# Swaps in a nanobody modelled against YhcO

The target was the uncharacterized protein YhcO from Escherichia coli O157:H7: MNIYTFDFDEIESQEDFYRDFSQTFGLAKDKVRDLDSLWDVLMNDVLPLPLEIEFVHLGEKTRRRFGALILLFDEAEEELEGHLRFNVRH

The starting nanobody, numbered sequentially rather than by an antibody scheme: QWQLVESGGGLVQAGGSLRLSCTASGFTISTAWMGWYRQTAGNEREWVAFISDRGATLYADSVKGRFTISRDNAKNTVYLQMNSLKPEDTAVYYCATIDKRSLGPDSWGQGTPVTVSS

Every structure and verdict on binding here came from computation, not from experiment.

## Trial 1: F50I, R54I, L58N

The CDR2 swaps F50I, R54I and L58N came out far behind the starting design in the prediction. Binder F50 and L58 had covered the target helix around G67, while R54 had leaned on target W39 and formed a salt bridge with E75. No reliable pose remained, and no single swap could be blamed.

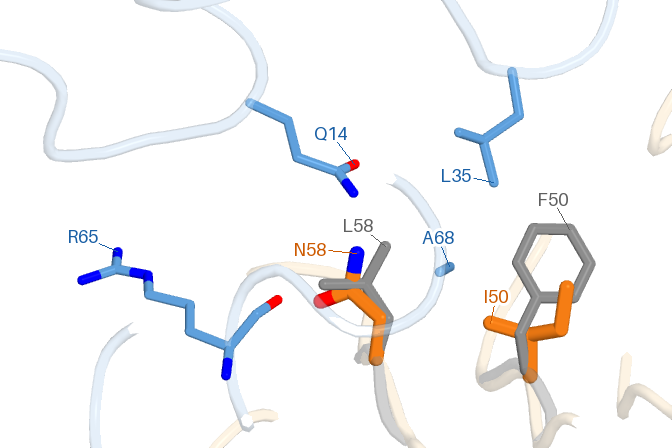
L58N and F50I near target Q14, L35, R65 and A68, with the old binder overlaid on the new pose, old side chains gray, new ones orange and target residues blue. Each close-up shows one of several predicted models, with close polar atoms joined by dashes; a bond that most other predictions lack is treated as absent in the text.

## Trial 2: W33M, R54Y, L58F

Together, W33M in CDR1 and R54Y and L58F in CDR2 were predicted to be very harmful. Binder W33 had spanned a nonpolar patch of target L35, A68, L71 and L72. The variant's placement was uncertain, perhaps because it lacked both that ring and the charge facing target E75.

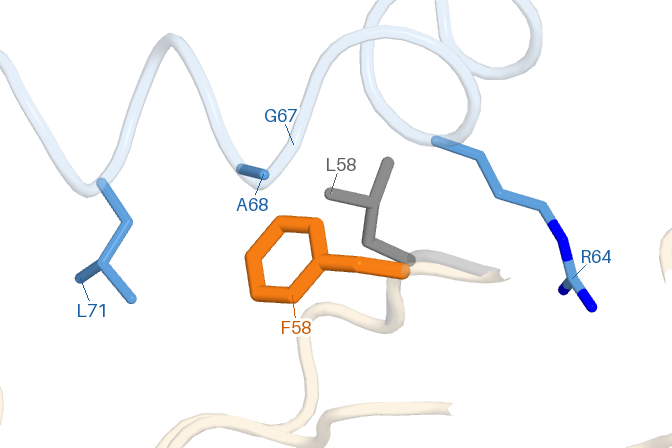
L58F, overlaid in the new pose, near target R64, G67, A68 and L71.

## Trial 3: L103F

L103F in CDR3 fell far behind in the prediction. The leucine had nestled among target Q14, L35, A68 and L69. A larger, stiffer ring may have been hard to fit there, but no trustworthy pose was available to show it.

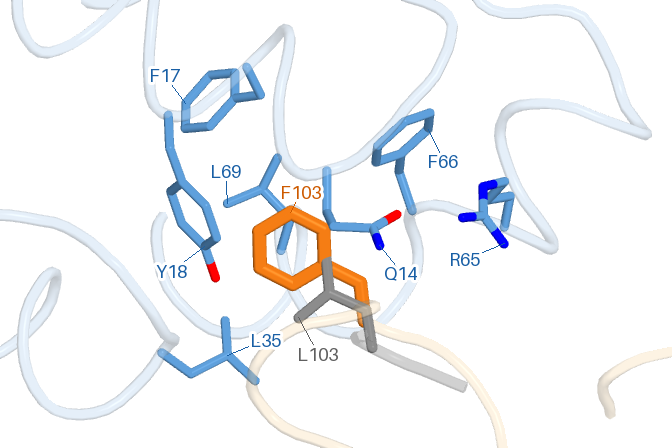
L103F among target Q14, F17, Y18, L35, R65, F66 and L69.

## Trial 4: W33Y

W33Y in CDR1 was predicted to be helpful, and this design became the incumbent. Tyrosine kept the packing on target L35 and A68 but gave up L71 and L72. Binder S52 now met target L71 and W47 reached target R64, while binder F50 and L103 left target A68. The smaller ring may have let the nanobody settle more comfortably along the helix.

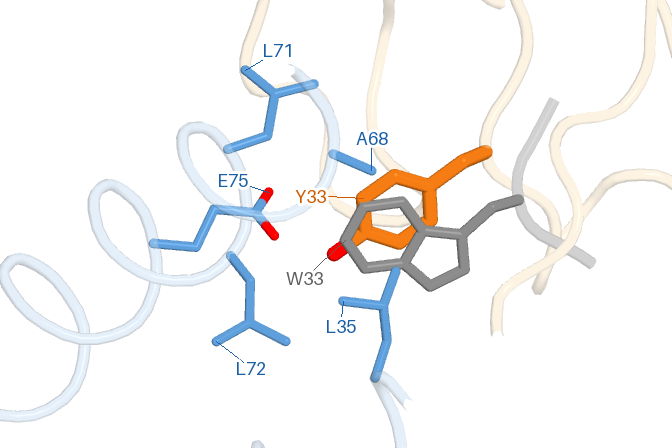
W33Y beside target L35, A68, L71, L72 and E75.

## Trial 5: F50Y, T57V, K100F

F50Y and T57V in CDR2, with K100F in CDR3, came out level in the prediction and were not kept. Binder Y50 hydrogen-bonded to the backbone of target R64, and position 57 stayed peripheral. Binder F100 lost the salt bridge to target D36 but preserved the packing and the backbone hydrogen bond to L35, suggesting that the charge was dispensable in this combination.

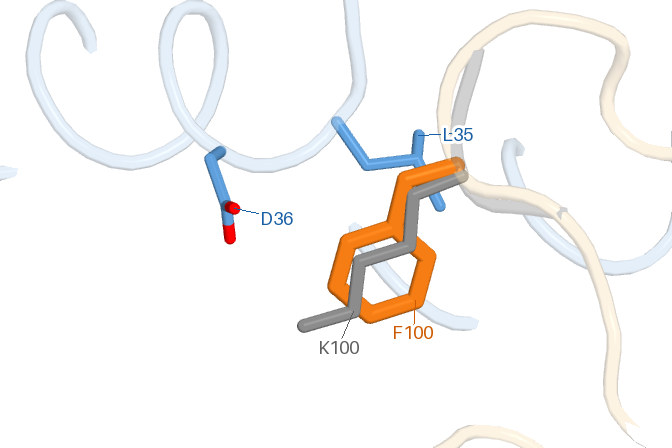
K100F beside target L35 and D36.

## Trial 6: R101I

The CDR3 swap R101I was predicted to be harmless, leaving the incumbent in place. It removed a positive charge near target R33 and added packing on D34. That repulsion had probably cost little.

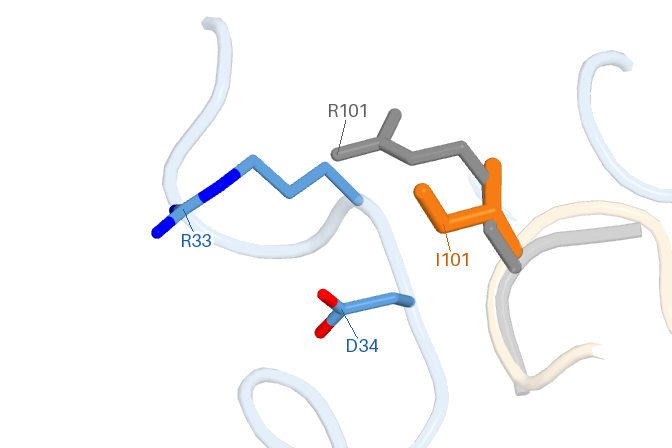
R101I near target R33 and D34.

## Trial 7: L103D

L103D came out far behind in the prediction. Leucine's packing on target Q14 and L35 gave way to contact with S13, a hydrogen bond to the Q14 backbone and a salt bridge with R65. Binder L58 also lost target L71. The polar gains apparently could not repay the lost nonpolar packing.

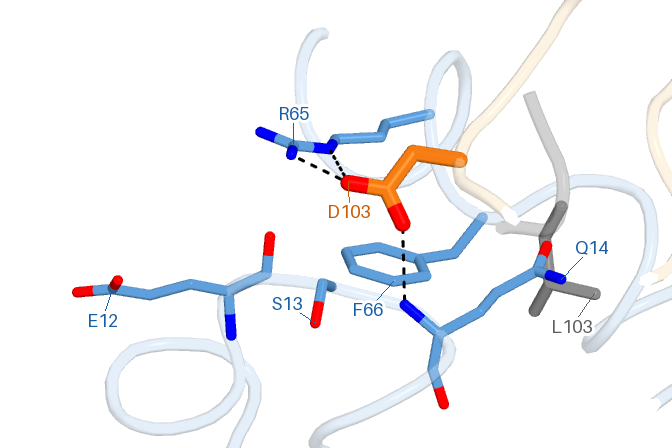
L103D, overlaid in the new pose, near target E12, S13, Q14, R65 and F66.

## Trial 8: L103F

L103F, now alongside binder Y33, was again predicted to be very harmful. The ring retained target Q14 and L35 and added Y18, F66 and L69. This richer packing did not explain the setback.

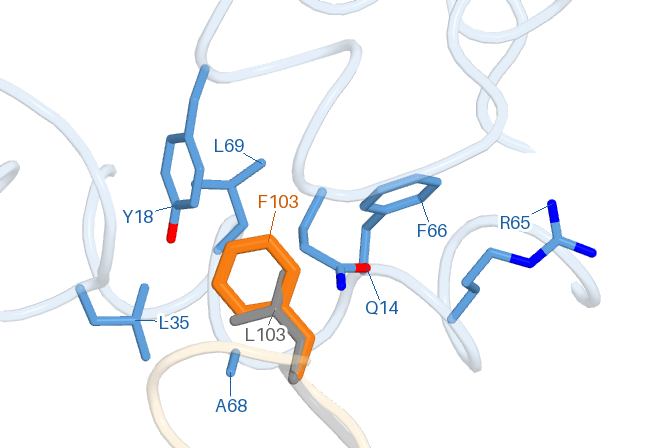
L103F among target Q14, Y18, L35, F66 and L69.

## Trial 9: I51H, S52F, S102H

The prediction put I51H and S52F in CDR2, with S102H in CDR3, far behind. Binder I51 and S102 had only grazed the target, whereas S52 had hydrogen-bonded to target E75. Replacing that small hydroxyl with a bulky ring was a plausible cause, though it was not isolated and no convincing pose emerged.

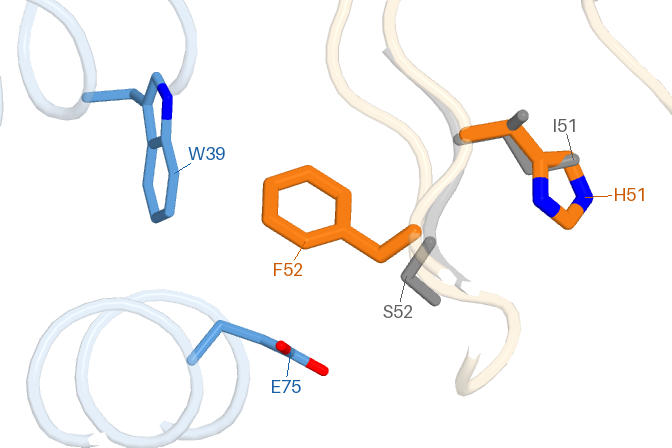
S52F and I51H, overlaid in the new pose, near target W39 and E75.

## Trial 10: S102V

S102V in CDR3 was predicted to be harmless and was not retained. Valine turned a glancing contact with target Q14 into packing, with no evident benefit.

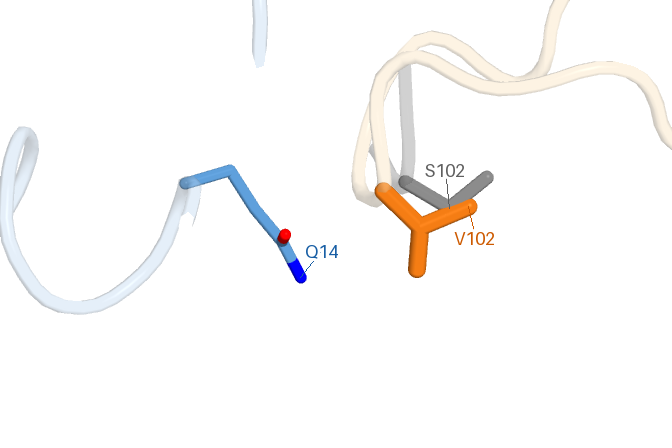
S102V beside target Q14.

## Trial 11: I29L, T31S, I98L

I29L and T31S in CDR1, with I98L in CDR3, finished about even in the prediction, so the incumbent stayed. Neither CDR1 position held a lasting target contact, and position 98 only brushed target A68 before and after. Binder L58 lost its packing on target L71 without apparent cost.

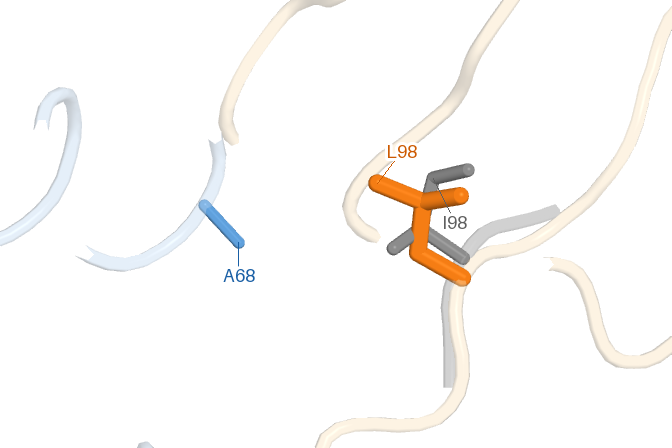
I98L near target A68.

## Trial 12: R101Y

R101Y made no appreciable difference in the prediction and was set aside. It traded the repulsion near target R33 for a hydrogen bond to E15. With isoleucine also tolerated, this CDR3 position seemed permissive.

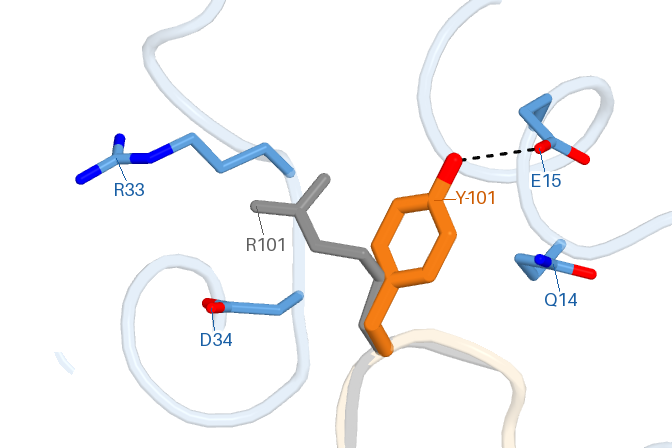
R101Y near target Q14, E15, R33 and D34.

## Trial 13: A56S, L103F, G104E

A56S in CDR2, with L103F and G104E in CDR3, came out ahead in the prediction, and all three entered the incumbent. Binder S56 added a side-chain hydrogen bond to target E75. Binder E104 formed a salt bridge with target R65, where glycine had made no stable contact.

Binder F103 packed on target Q14, Y18, L35, F66 and L69, just as in trial 8. One or both polar swaps may therefore have offset or accommodated the ring, but their contributions were not separated.

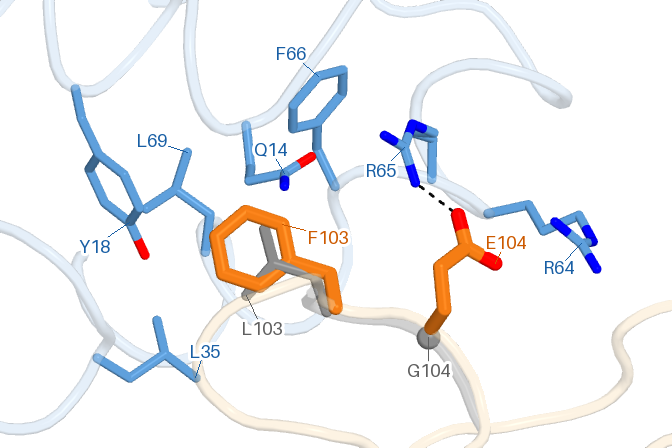
L103F and G104E near target Q14, Y18, L35, R64, R65, F66 and L69.

## Trial 14: F50L, S52R, G55Y

The CDR2 swaps F50L, S52R and G55Y were predicted to be strongly harmful. Binder F50 had rested on target R64 and G67, S52 had bonded to target E75, and G55 had skimmed that same glutamate. Larger residues at 52 and 55 may have crowded the helix, although the complex could not be modelled with confidence.

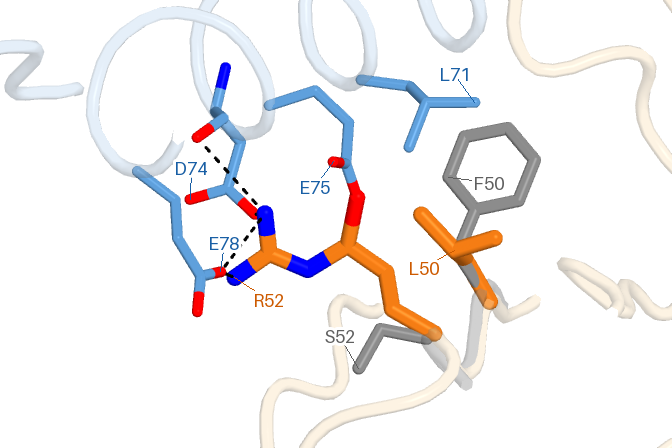
S52R and F50L, overlaid in the new pose, near target L71, D74, E75 and E78.

## Trial 15: D53N

D53N in CDR2 was predicted to be harmless but was not adopted. The neutral amide removed a negative charge near target D36 and E75 and made no persistent contact itself, suggesting that the repulsion had been mild.

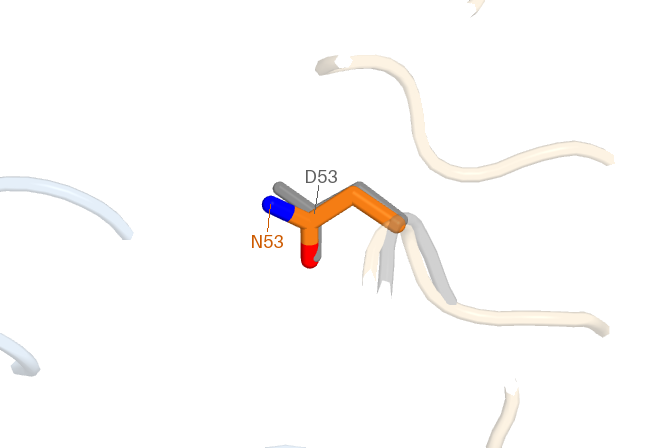
D53N, with no target residue near enough to draw.

## Trial 16: T31N, A32R, I98L

T31N and A32R in CDR1, with I98L in CDR3, were predicted to be helpful and were carried forward. None of these positions steadily touched the target before or after, so direct contacts did not explain the gain.

Elsewhere, binder L58 gained target I70, and the backbones of binder K100 and R101 bonded to target Y18 and Q14, respectively. Binder F103 left target Y18 and L35, and binder S56 lost its backbone bond to target E75. The loops may have been repositioned indirectly.

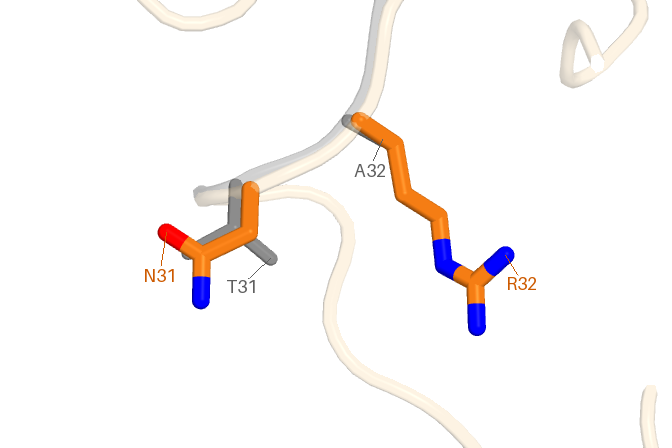
T31N and A32R, with no target residue near enough to draw.

## Trial 17: Y33M, T57V, S102H

Y33M, T57V and S102H, one in each CDR, came out far behind in the prediction. Methionine kept target A68 but exchanged L35 for L71, and binder R54 lost target W39. Positions 57 and 102 remained marginal, which pointed to the missing ring at 33 without isolating it.

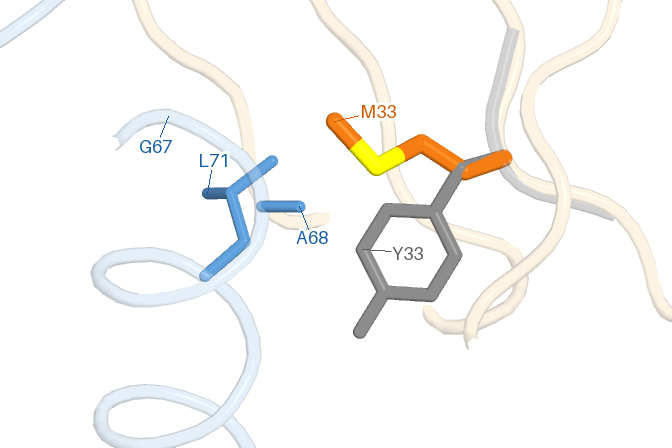
Y33M, overlaid in the new pose, near target G67, A68 and L71.

## Trial 18: K100I, S102Q, F103E

In CDR3, K100I, S102Q and F103E were predicted to be severely harmful. Binder I100 still touched target L35, but the backbone bonds to Y18 and L35 and the salt bridge to D36 disappeared. Position 102 stayed peripheral. Binder E103 paired with target R65, abandoning the ring's packing on Q14, G67 and A68. As in trial 7, an acid seemed a poor substitute for nonpolar bulk.

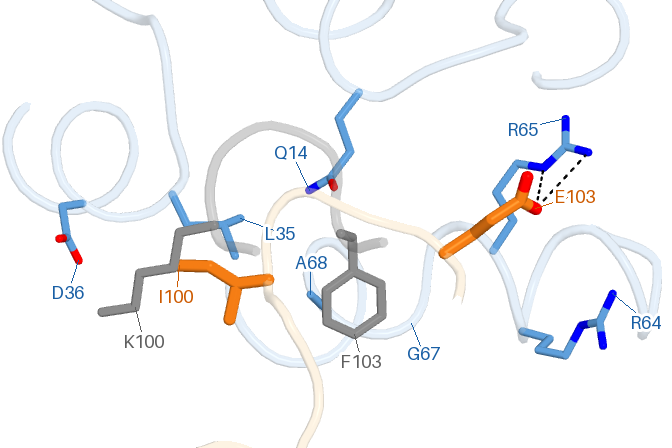
K100I and F103E near target Q14, L35, D36, R65, G67 and A68.

## Trial 19: D53N

On the updated incumbent, D53N again came out level in the prediction and was not kept. It removed the like charge near target D36, and binder S56 regained its backbone bond to target E75, with no net advantage.

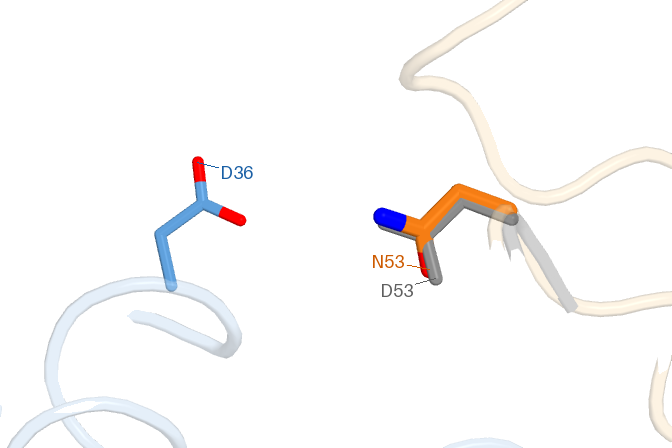
D53N near target D36.

## The resulting design

The best design came from trial 16 and carried T31N, A32R, W33Y, A56S, I98L, L103F and G104E. It came out far ahead of the start in the prediction, with a confidently modelled interface.

Its sequence: QWQLVESGGGLVQAGGSLRLSCTASGFTISNRYMGWYRQTAGNEREWVAFISDRGSTLYADSVKGRFTISRDNAKNTVYLQMNSLKPEDTAVYYCATLDKRSFEPDSWGQGTPVTVSS

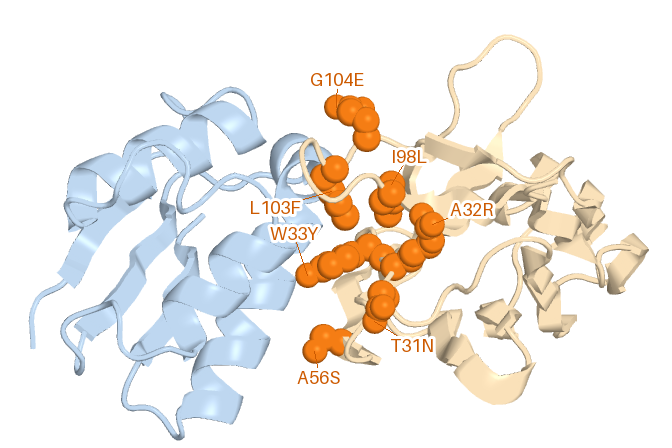
The whole final complex, with the target pale blue, the binder pale orange and side chains that differ from the start as orange spheres.

## What YhcO wanted from a binder

The predictions favored nonpolar cover over target L35 and the helix from G67 to L71, supplied by binder Y33, F50, L58 and position 103. Tyrosine in place of tryptophan at 33 was the only gain traced to a single swap. At 103, leucine suited the earlier designs, and phenylalanine came out ahead only when introduced with A56S and G104E.

Around that patch, the favored designs met target E75 with small hydroxyls at binder 52 and 56 and an arginine at 54. They also kept a backbone hydrogen bond from binder 100 to target L35. Binder positions 53, 101 and 102 tolerated the single swaps tried, but easing repulsion or adding contacts there brought no predicted gain.

The predictions argued against acids at 103. Less certainly, because these swaps came in groups, they also disfavored methionine at 33, nonaromatic residues at 50, bulk at 52, and replacing R54 and L58.